# Varying a minibinder against HypA

The surface of interest on HypA, a hydrogenase maturation factor from Helicobacter, spans the N-terminal helix, a neighboring helix and a strand near the C-terminus. It mixes nonpolar patches with acidic side chains. Variants of a 77-residue minibinder were compared on this surface, each against the best so far, called the parent sequence. All structures and effects on binding were computed, not measured.

Target sequence: MHEYSIVAALIEQCESIAAQNNATKIDEITLSVGERSGVEIELLKRAFEAFAEESTICNGAKLIIERQEVLLECKKCGKQTNAQNLKYSQCAHCQSDEVEIIKGRDIVLMRLNMLEC

Starting binder: GKKKEVYVFVNLSNFNEAEEAVEALQDITVEEIEKGNLDAARRALEGARQVVEASGSPSLAFFFRLFSRFAERLAAQ

This is the structural model for those sequences.
């Protein structure tokens, strides 16, 4: 499980960016979380709340999570499709199992809203 | 003070070998605390601390500090 590592990396980036922008507080953080990232969203949120207590910059910040949809590329028919019914190994168009995940595995810090000093 | 929106676009999901080892030990730490096995939790946490020290990574040290405080609060519940 990577939720704790992700949250720590998030807070570290937030503190660095806040310092670069002379910010005293971050009030909103937007993450894009891939369907196939392996991350449990509720655990991620709880870990963030707990870890952020030690950060004056991040404490109390609202964590907004955007779902990053999986995009499959079929090697048989060439189409790019979203996964259907959590079927990440099958082309939704031609039903081939020759598919590759090309998006939907990552966790990305998208943007921050902060208060400058 | 004035509000500001900053676009970032940083991938947070790439982990090296030391980071993976620390994560595994932290998973054990949480699991053992939830079972009430505080001695086992302390041993796992000490293992994670040793990996962090050996890595020399400031990012891992920052992560370990946050996790240690979280683990203390969890164990106090």
């Amino acid at each position: 499980m990577h939720e704790y590592s992700i949250v720590a990396a998030l807070i570290e980036q937030c503190e660095s960016i806040a310092a670069q922008n002379n910010a005293t507080k971050i009030d909103e953080i937007t993450l894009s979380v891939g369907e196939r990232s392996g991350v449990e969203i509720e655990l991620l949120k709880r870990a963030f709340e707990a870890f952020a207590e030690e950060s004056t910059i991040c404490n109390g910040a609202k964590l907004i999570i955007e779902r990053q949809e999986v995009l499959l590329e079929c090697k048989k028919c060439g189409k790019q499709t979203n996964a259907q019914n959590l079927k990440y190994s099958q082309c939704a168009h031609c039903q081939s199992d020759e598919v590759e995940i090309i998006k939907g595995r990552d966790i990305v810090l998208m943007r921050l809203n902060m208060l400058e000093c | 003070g004035k509000k500001k929106e900053v676009y970032v676009f940083v991938n947070l999901s790439n982990f090296n070998e030391a980071e993976e080892a620390v994560e595994a030990l932290q998973d054990i730490t949480v699991e053992e605390i939830e079972k009430g096995n505080l001695d086992a939790a302390r041993r796992a946490l000490e293992g994670a601390r040793q990996v962090v020290e050996a890595s020399g990574s400031p990012s891992l040290a920052f992560f370990f500090r946050l996790f240690s405080r979280f683990a203390e609060r969890l164990a106090a519940q």

Residues belong to the binder unless marked as the target's.

## The first strand and the helical face

The first design combined K3→R, in the first strand, + F63→Q, in the third helix. The starting binder could not be placed reliably, so the old contacts were unknown. Predicted binding improved, and this became the parent sequence. R3 formed salt bridges with target D27 and E28, while Q63 lay against target A8 and A9 and hydrogen-bonded to target E12. Both plausibly suited their acidic neighbors, but neither was tested alone.

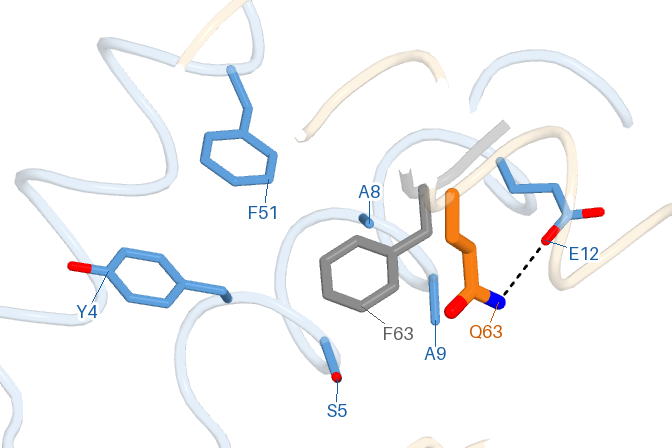
F63→Q near target A8, A9 and E12, with the old side chain gray, the new one orange and target residues blue. Only one of the repeated predictions is pictured each time, with dashes for its possible hydrogen bonds; the description keeps to bonds found in a majority of the models.

K2→Y replaced a strand residue whose backbone paired with target E116. Predicted binding was unchanged. Tyrosine kept that hydrogen bond, which needs no particular side chain.

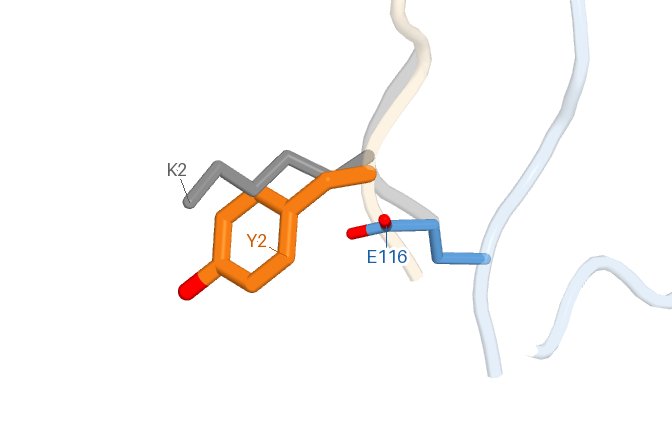
K2→Y beside target E116.

E20→Q + D27→N neutralized two acids in the first helix. E20 had hydrogen-bonded to target H2, and D27 had grazed target M1 and Y4. The pair was computed to be neutral. Q20 lost steady contact while N27 bonded to the backbone of target M1, perhaps an even trade.

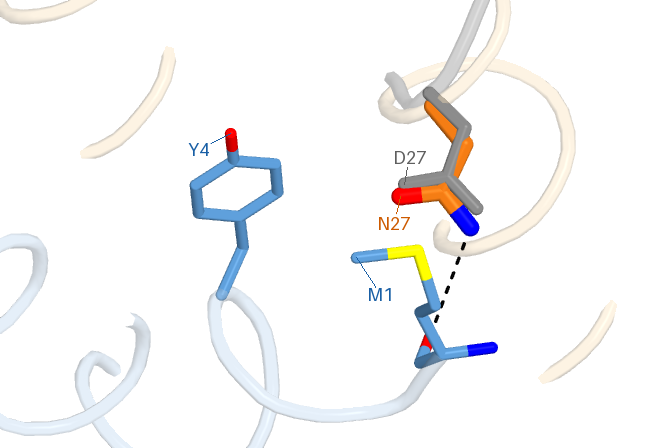
D27→N with target M1 and Y4.

F15→Q + R73→K altered a loop residue resting on target H2 and S5, and a third-helix arginine that bonded to the backbone of target A50 and formed salt bridges with target E53 and E54. The design was predicted to bind more weakly. Neither replacement held a steady contact, and L12 and S13 lost packing on the target strand. Losing either the ring or arginine's branched hydrogen-bonding group could have been responsible.

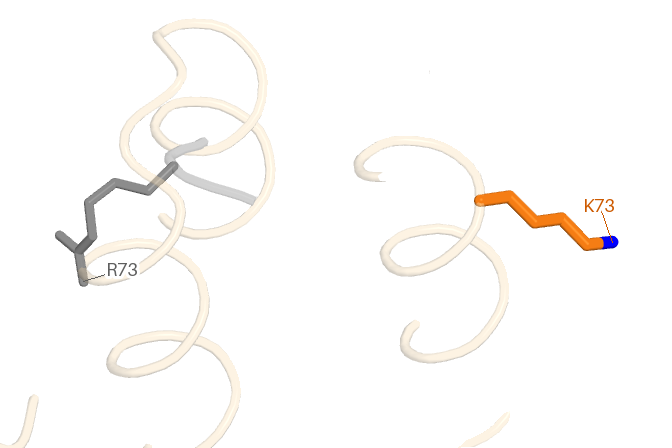
R73→K, with the old binder laid onto the new pose and no target residue close enough to draw.

## The strand edge and its flanking contacts

F9→H + R69→F changed a second-strand residue, paired through its backbone with target L109 and M110, and a third-helix salt bridge to target E54. Predicted binding stayed about level. H9 touched target V108 and M110 without the backbone bonds, and F69 still lay against target E54, suggesting that this salt bridge was dispensable.

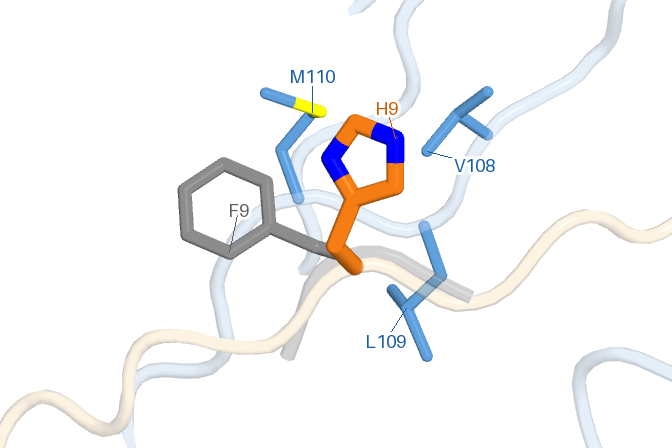
F9→H beside target V108, L109 and M110.

F15→Q + S59→K again removed the ring from target H2 and S5, along with a third-helix serine bonded to target E12. This was a poorer predicted binder. Q15 reached only target H2, and K59 found no steady partner despite the nearby acid. Two setbacks now shared F15→Q, which cast suspicion on it without isolating it.

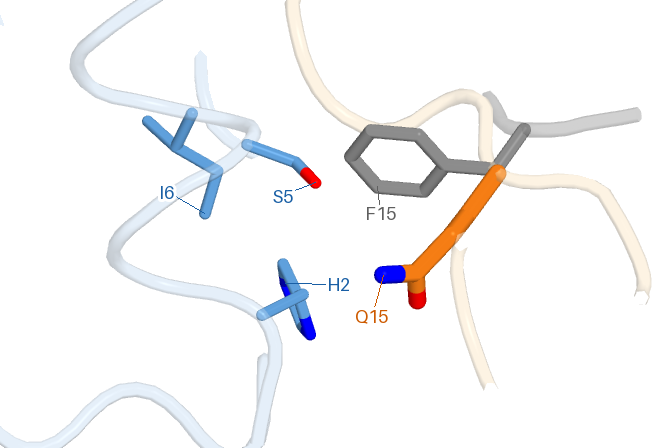
F15→Q near target H2, S5 and I6.

A76→S changed a third-helix residue with no lasting target contact. It made no appreciable difference to predicted binding. Serine also stayed off the target, probably too far away to matter.

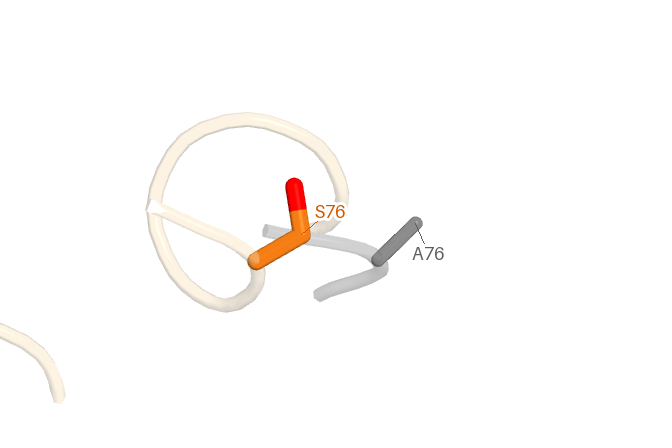
A76→S, with no target residue within drawing range.

F70→Q replaced a third-helix ring nestled against target Y4, A50 and F51. The change was computed to be unfavorable. Glutamine made no steady contact, and V30 lost its contact with target Y4. A polar amide was probably a poor match for this aromatic patch.

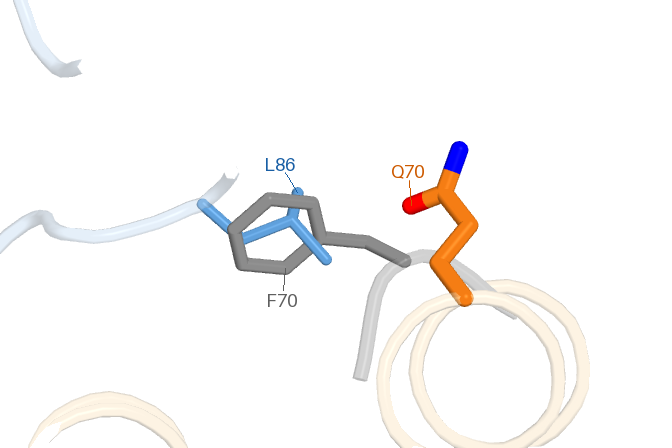
F70→Q, with the old binder overlaid on the new pose and target L86 drawn.

V10→Y enlarged a second-strand residue that touched target Q13 and paired with the backbone of target L109. Predicted binding was much the same. Tyrosine preserved both interactions, so there appeared to be room for a ring but little reward.

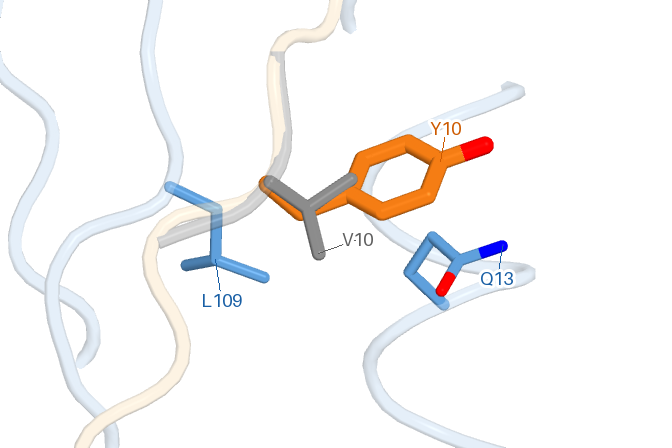
V10→Y with target Q13 and L109.

## The target's helices and N-terminus

L66→M changed a third-helix residue seated against target A8, I11 and F51. The design was expected to bind about as well as the parent sequence, which still carried only R3 and Q63 as changes. Methionine touched target F51 and E54, and its flexible nonpolar chain seemed an adequate substitute.

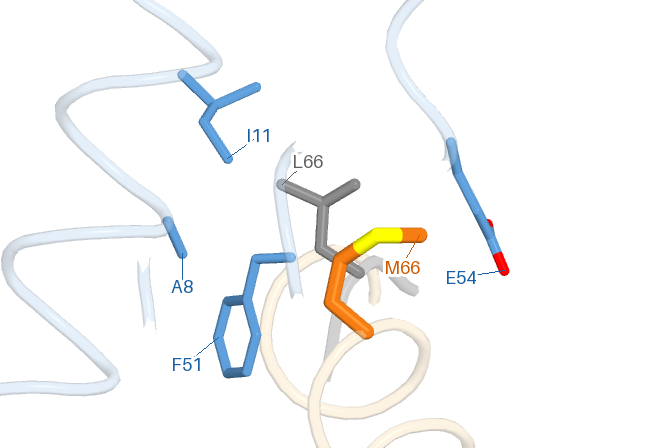
L66→M among target A8, I11, F51 and E54.

In E23→A + R69→K, the first-helix glutamate had touched target H2 and hydrogen-bonded to target S5, while the arginine had paired with target E54. The design was predicted to bind far more tightly and became the parent sequence. A23 still touched target H2, and K69 target E54. New hydrogen bonds joined Q26 to target S5 and binder D27 to target H2. Removing a long acid near target E3 may have eased repulsion and let these neighbors settle, although E23→A was not tried alone.

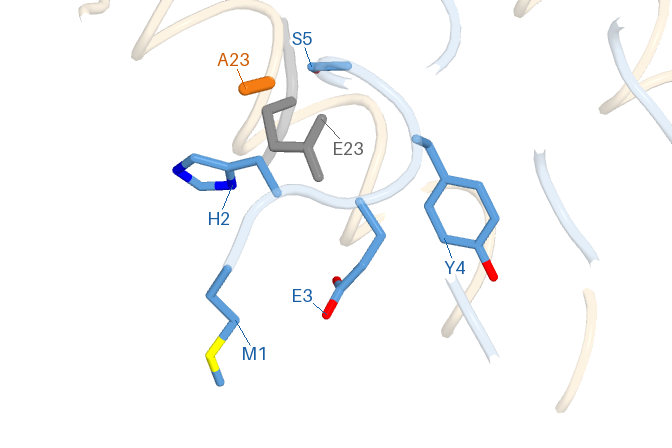
E23→A beside target M1, H2, E3, Y4 and S5.

F9→Y + L66→V added a hydroxyl to the ring lying on target M110 and shortened the leucine touching target A8, I11 and F51. Predicted binding was greatly reduced. Y9 kept its strand contacts, whereas V66 met target F51 and E54 but not A8 or I11. Methionine had made the same exchange harmlessly, so those contacts alone did not explain the drop. Valine's small size and poor helix propensity were possible causes, as was the tyrosine.

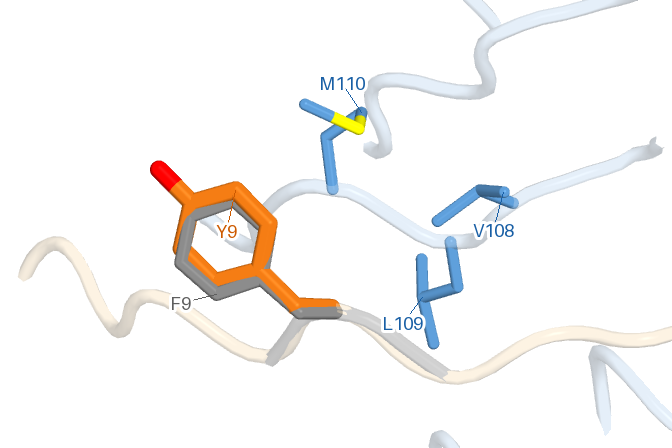
F9→Y with target V108, L109 and M110.

F70→R put a charge in place of the ring on target Y4, A50 and F51. This was expected to be a much weaker binder. Arginine retained target A50 and F51 and gained a salt bridge to target E53, but lost target Y4. Together with the glutamine result, this suggested that polar interactions could not replace aromatic packing here.

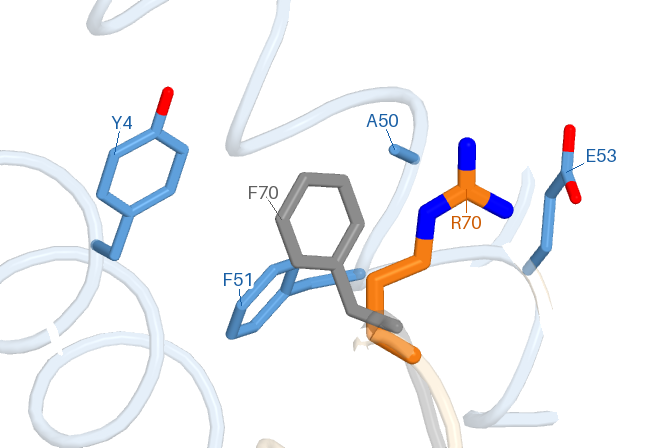
F70→R among target Y4, A50, F51 and E53.

S59→H enlarged the serine that hydrogen-bonded to target E12. Predicted binding was reduced. Histidine kept the bond and added packing on target A9 and E12, but Q26 and binder D27 lost their hydrogen bonds to the target. Extra bulk may have nudged the binder out of position, a reading also compatible with the earlier lysine design.

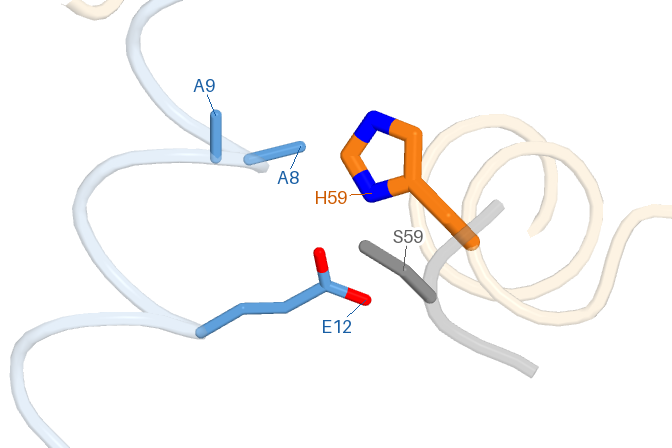
S59→H near target A8, A9 and E12.

K69→R restored arginine where lysine lay against target E54. The design was a poorer predicted binder. Arginine formed a salt bridge with that glutamate, so its own contacts offered no explanation. The reversal did indicate that lysine had contributed to the gain from E23→A + R69→K.

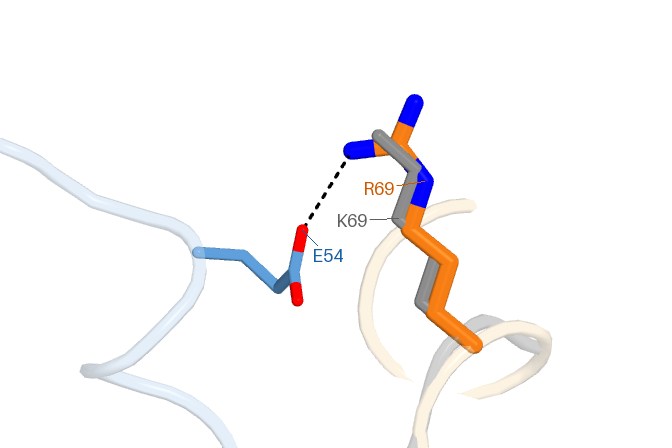
K69→R beside target E54.

A24→T changed a first-helix residue that only brushed target H2. It was computed to be favorable and was kept. Threonine likewise made little contact, but binder D27 now packed against target H2. The benefit may have been indirect, through a small adjustment of the helix.

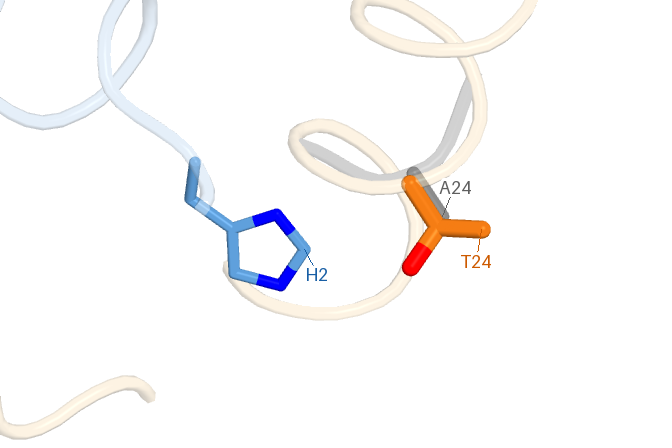
A24→T near target H2.

## The interface as a whole

The best design carried K3→R + E23→A + A24→T + F63→Q + R69→K. It had a confidently modelled interface and was predicted to bind far more tightly than the starting binder.

Final sequence: GKRKEVYVFVNLSNFNEAEEAVATLQDITVEEIEKGNLDAARRALEGARQVVEASGSPSLAFQFRLFSKFAERLAAQ

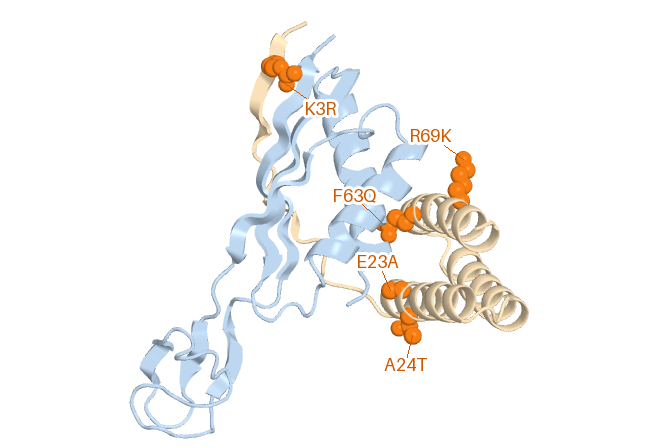
The final complex, with the target pale blue, the binder pale orange and side chains that differ from the start as orange spheres.

The predictions favored a binder that paired its backbone with the target's C-terminal strand, using residues between K2 and L12, with nonpolar V8 and L12 against target L109 and its neighbors. Positions 2 and 10 tolerated tyrosine. Across the target's helices, the favored arrangement placed aromatic F70 and F67 on target Y4 and F51, with leucine or methionine at position 66. Polar residues bordered this patch: small S59 and Q63 at target E12, and K69 and R73 at target E54, both forming salt bridges in the final model. At the target's N-terminus, the preferred combination was aromatic F15, small A23 and T24, with Q26 and binder D27 supplying hydrogen bonds.

The predictions disfavored polar or charged replacements at position 70, bulk at 59, and arginine in place of lysine at 69. F15→Q, R73→K, F9→Y and L66→V also warranted caution, though each appeared only in paired changes. An added salt bridge was not in itself a sign of tighter predicted binding.